# Substitutions in a nanobody against a Sphingomonadaceae GFA family protein

The target was a GFA family protein from Sphingomonadaceae: MIIASCHCGGVELELPRAPEEILQCNCSICRKSGFMGVYYRDGEVAVRGAVDGYVRSDMAEPPCMTMWRCKTCGILTHWTLLDEWPYADMPRPDRMGVNARLLDPALIEGLPVQHNDGASM

The starting nanobody, numbered sequentially along its chain, was: QVQLVESGGGLAKPGGSLRLSCVATGTIFSGATLGWYRQAPGKDRELVAEIFGRSSTIYADSVKGRFTISRDDAKNAVYLQMSDLKSEDTAVYYCNIFRLYIGDRGVRLDLYWGQGTRVTVSS

Folding the sequences together gives this model.
């Protein structure tokens, strides 16, 4: 069991296993925030503490995800997909993302990094 | 061009075993969910097993404890080890790759299916 936390300690994420790869996206929110992705399934990560959500309003298509941050210190902690999935013609993925920057650096050092070109999508 | 090729199907007796293989070309497994589905005559396609990452697996209740999904990234392959086969396991088995991309414009799901491999379990 692995615990990742925001800066102030008010939000904790309990991961079921160590991350296996980093998915680094160059899209606008990742670029501006420094979010560095590690992915899990919905429900695998227990989130404790007070968070605020930002449903991404910047996408050209209907918003589908919430970026979550610690209510106290503002650190982006994770994202989730909306429960009410806005796309009738595609299935809702069973996926969420954790900000790898919240983990002990020893857990992420040396992991493969896949670069996703979200800015072009 | 993404292609998925299943193999390893065939005829088995009840209680027997088969190992299905699915080899992918034109894509990588990073960030992907890999799965096996099956479709029996007159039924809808149903999930059998899927794996995300190295160890995050989901199994249909009907196959839990009997089937095991695994992956070999060096061979770009996903496997389904089938044991204690039953007549109700008779179906065409399909592998798939599912990959989520999220960007500034929206969401893209890459979803690819193989052609299928037939499994028949009969006495």
């Amino acid at each position: 069991m692995i615990i990742a936390s925001c800066h102030c300690g008010g939000v904790e994420l309990e991961l079921p296993r160590a991350p296996e790869e980093i998915l680094q996206c160059n899209c606008s929110i990742c670029r501006k925030s420094g979010f560095m992705g590690v992915y899990y399934r919905d429900g695998e990560v227990a989130v404790r503490g007070a968070v605020d959500g930002y449903v991404r309003s910047d996408m050209a298509e209907p918003p589908c995800m919430t970026m979550w941050r610690c209510k106290t210190c503002g650190i982006l902690t994770h994202w989730t997909l909306l429960d009410e999935w806005p796309y009738a013609d595609m299935p809702r993925p069973d996926r969420m993302g954790v900000n790898a920057r919240l983990l002990d650096p020893a857990l992420i050092e040396g992991l493969p990094v896949q670069h996703n070109d979200g800015a072009s999508m | 061009q993404v292609q998925l090729v299943e193999s390893g199907g065939g005829l088995a007796k009840p209680g027997g075993s088969l190992r299905l293989s699915c080899v992918a070309t034109g894509t990588i497994f990073s960030g992907a969910t890999l799965g096996w589905y099956r479709q029996a005559p007159g039924k809808d396609r149903e999930l059998v097993a899927e794996i995300f990452g190295r160890s995050s697996t989901i199994y249909a209740d009907s196959v839990k404890g009997r089937f095991t999904i695994s992956r070999d990234d060096a061979k770009n392959a996903v496997y389904l080890q089938m044991s204690d086969l039953k007549s109700e396991d008779t179906a065409v088995y399909y592998c798939n790759i599912f990959r989520l991309y999220i960007g500034d414009r929206g969401v893209r799901l890459d979803l690819y299916w193989g052609q299928g491999t037939r499994v028949t379990v009969s006495s």

All structures and binding outcomes here came from computed predictions, and none was measured.

## 1. S55T/S56D/G103R/G106L

In the nanobody's CDR2, Ser55 grazed target Arg17 and Glu20, and Ser56 hydrogen-bonded to target Arg41. In CDR3, Gly103 and Gly106 lay loosely against target Met59 and Met121.

The variant was expected to be a much weaker binder than the start. Thr55 hydrogen-bonded to target Glu20, and Asp56 formed salt bridges with both arginines, though near target Glu44. Arg103 reached target Asp117, Gly118 and Met121, and Leu106 met target Glu61. Charge repulsion or reduced loop flexibility may have outweighed these additions.

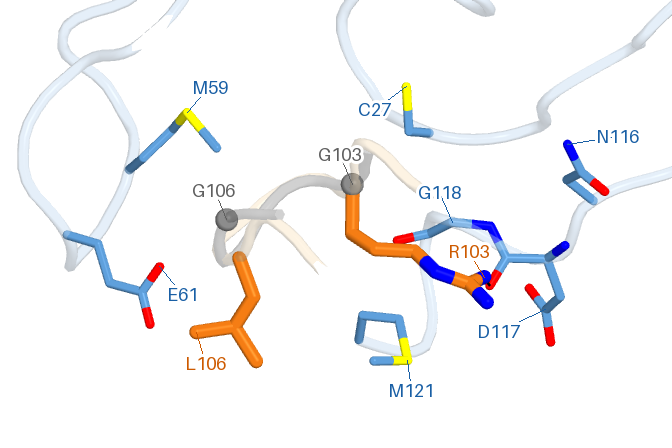
G103R/G106L near target Glu61, Asp117 and Met121, with old side chains gray, new ones orange and target residues blue. These views use one predicted model apiece and draw its polar contacts as dashes; only those that persist from model to model count as bonds in the text.

## 2. L100F/V107P

In CDR3, Leu100 rested against target Pro93 and Arg95, and Val107 against target Cys64, Trp85 and Tyr87.

Predicted binding improved, and this became the best design so far. Phe100 touched target Leu81, Trp85 and Pro93, while Pro107 touched target Cys64, Tyr87 and Met90. The aromatic ring probably covered this hydrophobic patch better, and proline may have steadied the loop, but neither was tested alone.

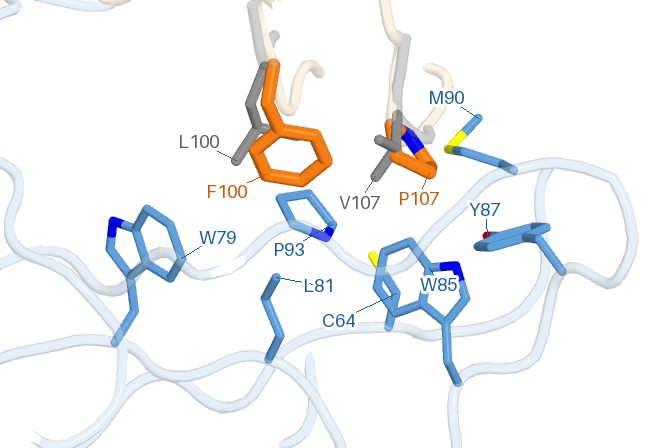
L100F/V107P among target Leu81, Trp85, Tyr87, Met90 and Pro93.

## 3. T33L/I58V/F100I/R108N

Thr33 in CDR1 hydrogen-bonded to target Arg95, and Ile58 in CDR2 leaned on target Arg41. Phe100 occupied its hydrophobic patch, while Arg108 brushed target Met90.

The set was predicted to weaken binding. Leu33 touched Arg95 without a hydrogen bond, and Ile100 kept only target Pro93. Val58 still met Arg41, and Asn108 made little contact. The lost bond and the lost ring were both plausible causes.

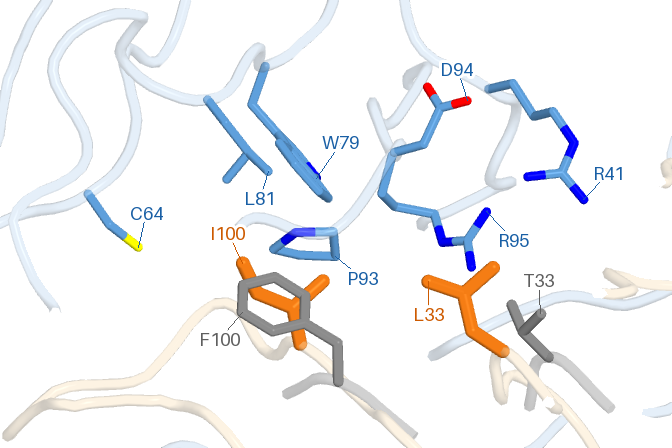
T33L/F100I beside target Leu81, Pro93 and Arg95.

## 4. S56T/G103A/G106V/L109Q

Ser56 hydrogen-bonded to target Arg41, the CDR3 glycines made only glancing contacts, and Leu109 lay on target Met90 and Pro91.

A large predicted loss followed. Thr56 moved its hydrogen bonding to target Arg17, and Gln109 let go of Pro91. Ala103 gained a backbone bond to target Arg56, while Val106 added nothing. As in variant 1, Ser56 and Gly106 were both replaced, suggesting that at least one mattered. Glycine allows backbone shapes that branched valine resists.

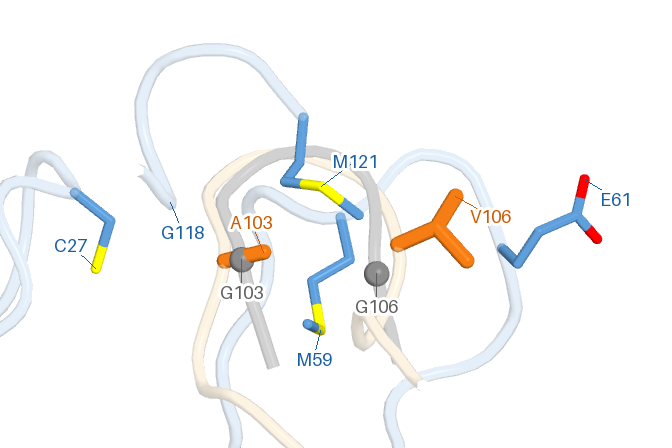
G103A/G106V near target Met59, Gly118 and Met121.

## 5. G31I/S55G

The backbone of Gly31 in CDR1 hydrogen-bonded to target Glu21, whereas Ser55 hardly engaged the target.

This pair was predicted to be very harmful. Ile31 touched target Gln114 but lost the Glu21 bond, and Gly55 had no lasting contact. The nanobody's Ser30 and Thr33 also lost their hydrogen bonds, so isoleucine, which branches close to the backbone, may have displaced CDR1.

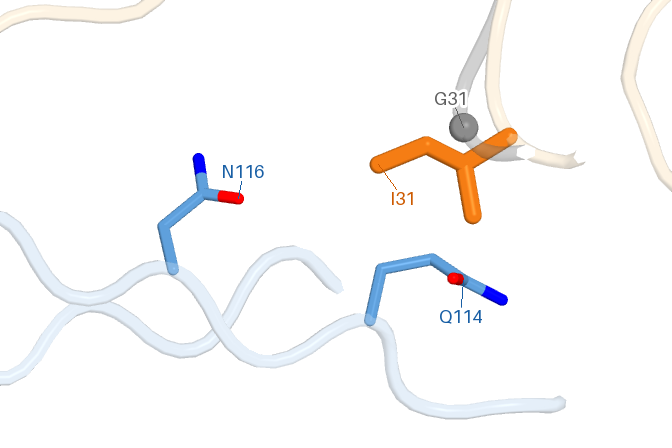
G31I near target Gln114 and Asn116, with the old binder overlaid on the new pose.

## 6. G103Y/L109F

Gly103 skimmed the target around Gly118 and Met121, and Leu109 contacted target Met90 and Pro91.

Predicted binding was essentially unchanged, so variant 2 remained the best design so far. Tyr103 settled against Gly118 and Met121, and Phe109 kept leucine's partners. Both sites apparently had room for a ring, with no net benefit.

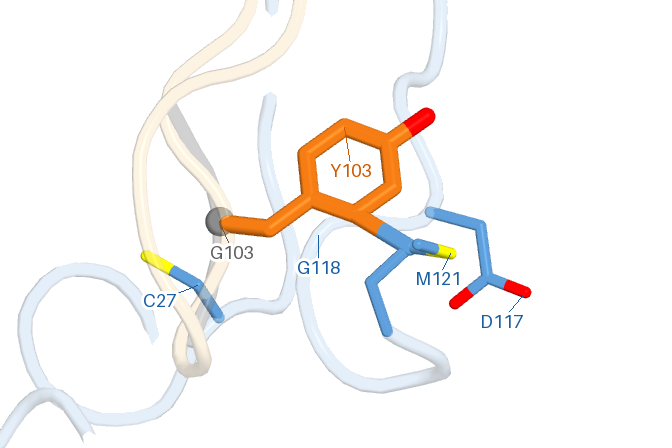
G103Y beside target Gly118 and Met121.

## 7. I102W

Ile102 in CDR3 rested on target Met65.

Tryptophan was predicted to be harmless but no real help, and it was not kept. It retained Met65 and reached target Cys27, Ile29, Cys30, Arg56, Met67 and Trp79, while the nanobody's Phe100 traded target Trp85 for Trp79. The contacts did not explain why so much added packing brought no gain.

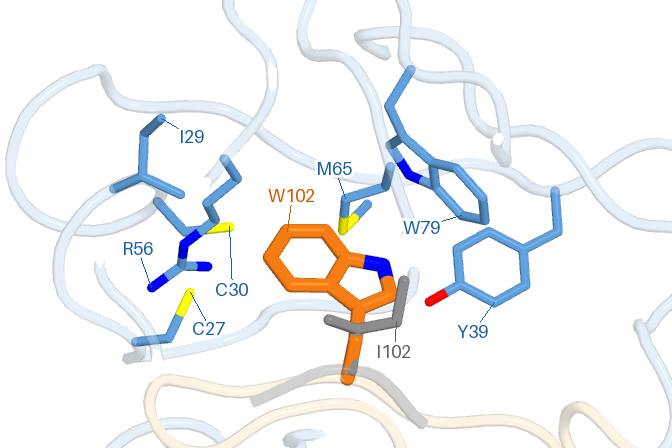
I102W among target Cys27, Ile29, Met65 and Trp79.

## 8. F52Y/T57W/F100H/P107W

In CDR2, Phe52 sat against target Tyr39, Tyr40, Arg41 and Arg95, and Thr57 grazed Arg41. Phe100 and Pro107 covered the target's hydrophobic patch around Trp85 and Tyr87.

Predicted binding was sharply reduced. Tyr52 lost Tyr40 and Arg41, His100 lost target Leu81 and Trp85, and Trp107 lost target Cys64. Trp57 stayed peripheral. The more polar histidine probably suited the patch poorly, though the added bulk elsewhere could also have been responsible.

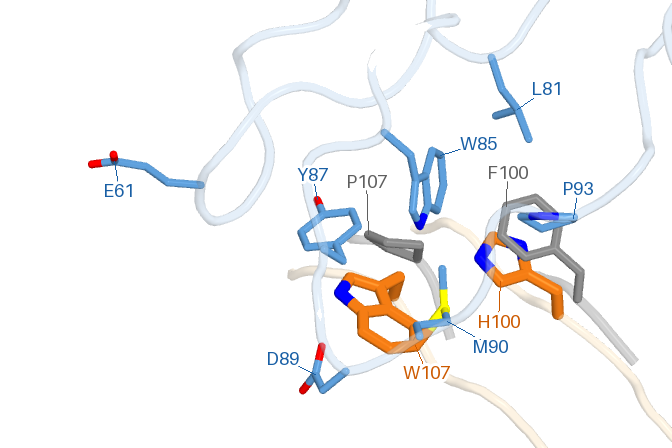
F100H/P107W near target Leu81, Trp85, Tyr87 and Met90.

## 9. P107D

Pro107 nestled against target Cys64, Tyr87 and Met90.

This variant was expected to be a weaker binder. Asp107 kept only Cys64, and the nanobody's Phe100 slipped off target Trp85. A carboxylate is costly to strip of water, which likely made it a poor match for this nonpolar surface.

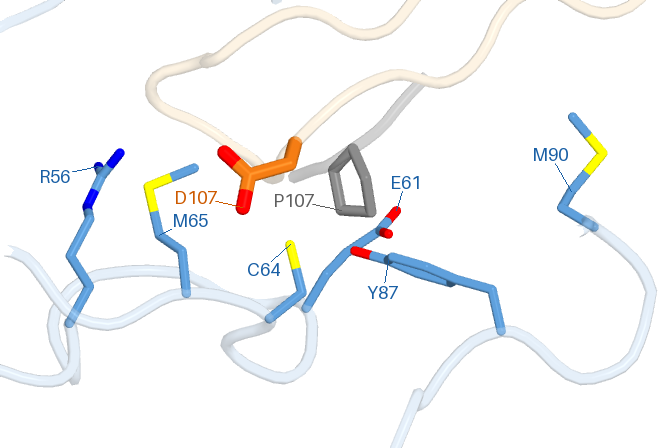
P107D beside target Cys64, Tyr87 and Met90.

## 10. G31F

Gly31 offered only its backbone hydrogen bond to target Glu21.

The substitution was predicted to strengthen binding and joined L100F/V107P in the best design so far. Phe31 kept the bond and spread over target Glu21, Ile22, Leu23, Tyr39 and Gln114. The nanobody's Phe100 gained a backbone bond to Tyr39, although Ser30 lost its hold. Unlike isoleucine, phenylalanine seemed able to fill this space while leaving its backbone in place.

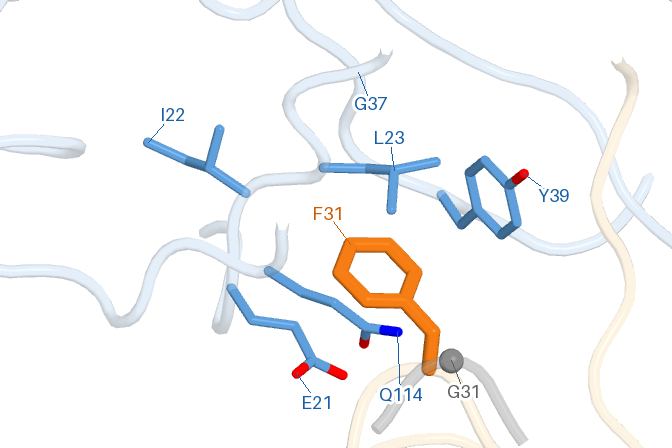
G31F among target Glu21, Ile22, Leu23, Tyr39 and Gln114.

## 11. Y101N/D104G

In CDR3, Tyr101 touched target Leu23, Asn116 and Met121. Asp104 hydrogen-bonded to target Ser28 and formed a salt bridge with target Arg56, though close to target Asp58.

The result was a predicted loss. Asn101 retained only Met121, and Gly104 made only backbone bonds, to target Ala60 and Gly118. Removing the ring, the carboxylate's polar network, or both probably accounted for it.

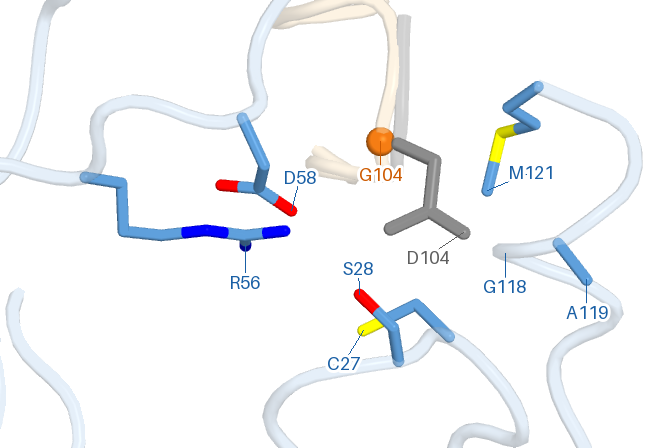
D104G near target Ser28, Arg56 and Gly118.

## 12. S30R/T33D

Ser30 now only brushed target Glu21 and Gln114, while Thr33 still hydrogen-bonded to target Arg95.

These substitutions were predicted to be harmful. Asp33 formed a salt bridge with Arg95, but Arg30 found no firm partner. The nanobody's Phe31 lost its Glu21 bond and shifted from target Ile22 and Leu23 toward Pro112 and Val113. That disturbance may have cost more than the charge pair supplied.

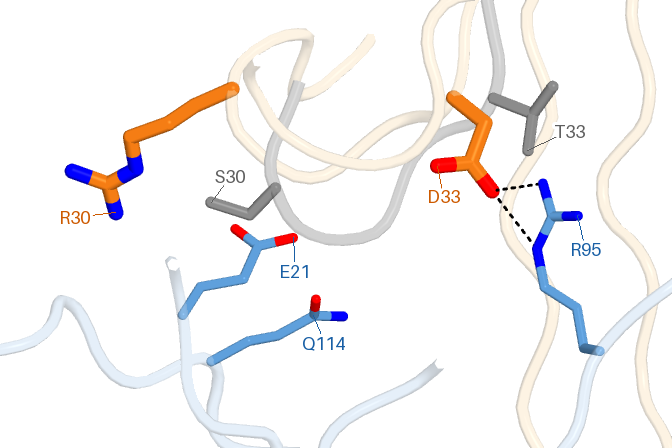
S30R/T33D near target Glu21, Arg95 and Gln114.

## 13. F52G/I58T

Phe52 lay against target Tyr39, Tyr40 and Arg95, and Ile58 against target Arg41.

Predicted binding was greatly reduced. Gly52 lost the ring's partners, Thr58 scarcely reached Arg41, and the nanobody's Ser56 lost its backbone bond to that arginine. Shrinking both side chains likely hollowed out the CDR2 contact surface.

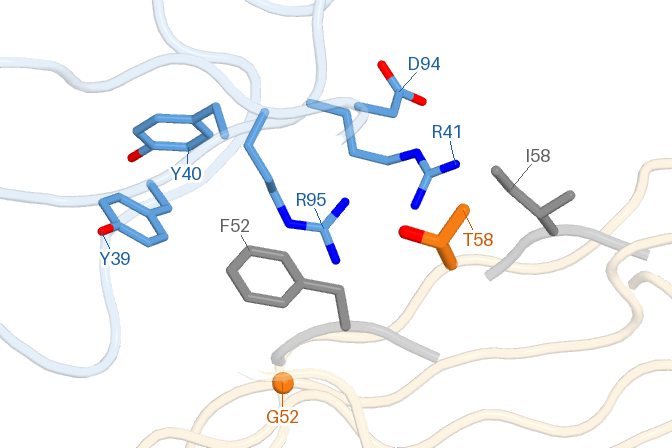
F52G/I58T beside target Tyr39, Tyr40, Arg41 and Arg95.

## 14. F31G/T57P/Y101L/P107I

Phe31 covered the target around Leu23, which Tyr101 also touched. Thr57 grazed target Arg41, and Pro107 met target Cys64, Trp85, Tyr87 and Met90.

The combination was predicted to weaken binding severely. Gly31 kept just its backbone bond, Leu101 kept only target Met121, and Ile107 lost Tyr87 and Met90. Pro57 made no lasting contact, and neighbouring Ser56 lost a hydrogen bond to Arg41. Undoing G31F probably contributed, given variant 10.

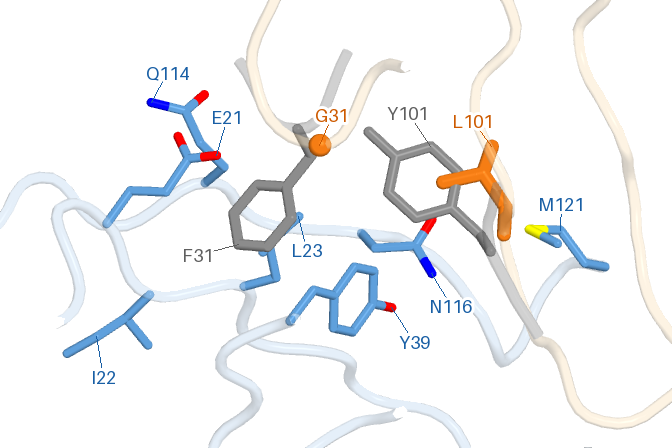
F31G/Y101L near target Glu21, Leu23, Asn116 and Met121.

## 15. T33Q/Y101F/I102W/L109R

Thr33 hydrogen-bonded to target Arg95, and Tyr101 touched target Leu23, Asn116 and Met121. Ile102 met target Met65 and Trp79, and Leu109 met target Met90 and Pro91.

This variant was expected to be a stronger binder, and all four substitutions were kept. Gln33 both bonded to and lay along Arg95, while Phe101 preserved tyrosine's contacts. Trp102 added target Cys27, Ile29, Cys30, Met59 and Met67, plus a backbone bond to Asn116. Arg109 kept only Met90, but neighbouring Arg108 gained a salt bridge with target Glu61. Since I102W alone had been neutral, the gain probably depended on the accompanying substitutions or on the Phe31 background.

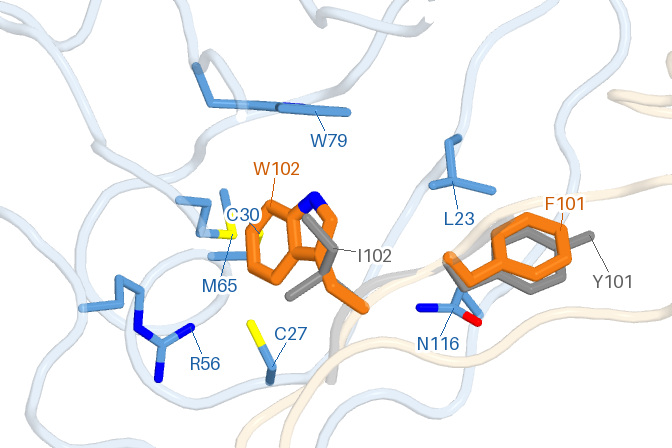
Y101F/I102W among target Leu23, Cys27, Met65, Trp79 and Asn116.

## What this target wants from a binder

Variant 15 was the best overall, carrying G31F/T33Q/L100F/Y101F/I102W/V107P/L109R. Its interface was modelled with confidence, and predicted binding was far stronger than at the start.

Its sequence was: QVQLVESGGGLAKPGGSLRLSCVATGTIFSFAQLGWYRQAPGKDRELVAEIFGRSSTIYADSVKGRFTISRDDAKNAVYLQMSDLKSEDTAVYYCNIFRFFWGDRGPRRDLYWGQGTRVTVSS

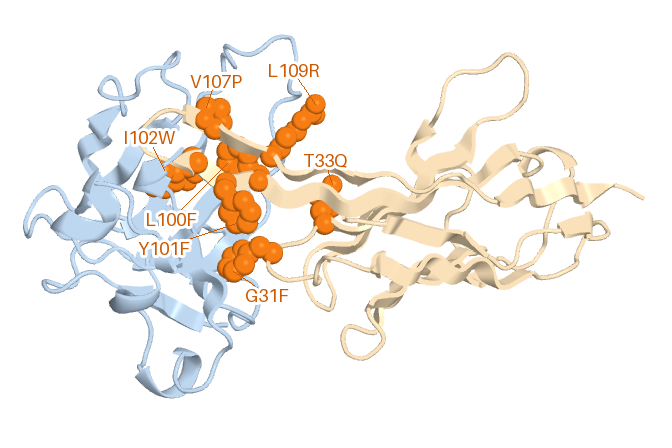
The final complex, with the target pale blue, the binder pale orange and side chains that differ from the start as orange spheres.

The predictions favored aromatic packing that left existing hydrogen bonds largely intact. The clearest case was the nanobody's Phe31, covering target Leu23 and Tyr39 while its backbone held target Glu21. In CDR3, they favored Phe100 with Pro107 on the target's hydrophobic patch around Leu81, Tyr87 and Pro93, and an aromatic residue at 101. Trp102 fitted but did not help alone.

Evidence from combined substitutions also favored keeping Phe52, Ser56 and Ile58 along target Tyr39 to Arg41, Asp104 against target Ser28 and Arg56, and glycine at 106. Position 33 did best with a neutral hydrogen-bonding side chain facing target Arg95.

The predictions disfavored aspartate at 107, along with variants that put isoleucine at 31 or stripped the interface of its rings. New salt bridges did not rescue variants that disturbed neighbouring contacts.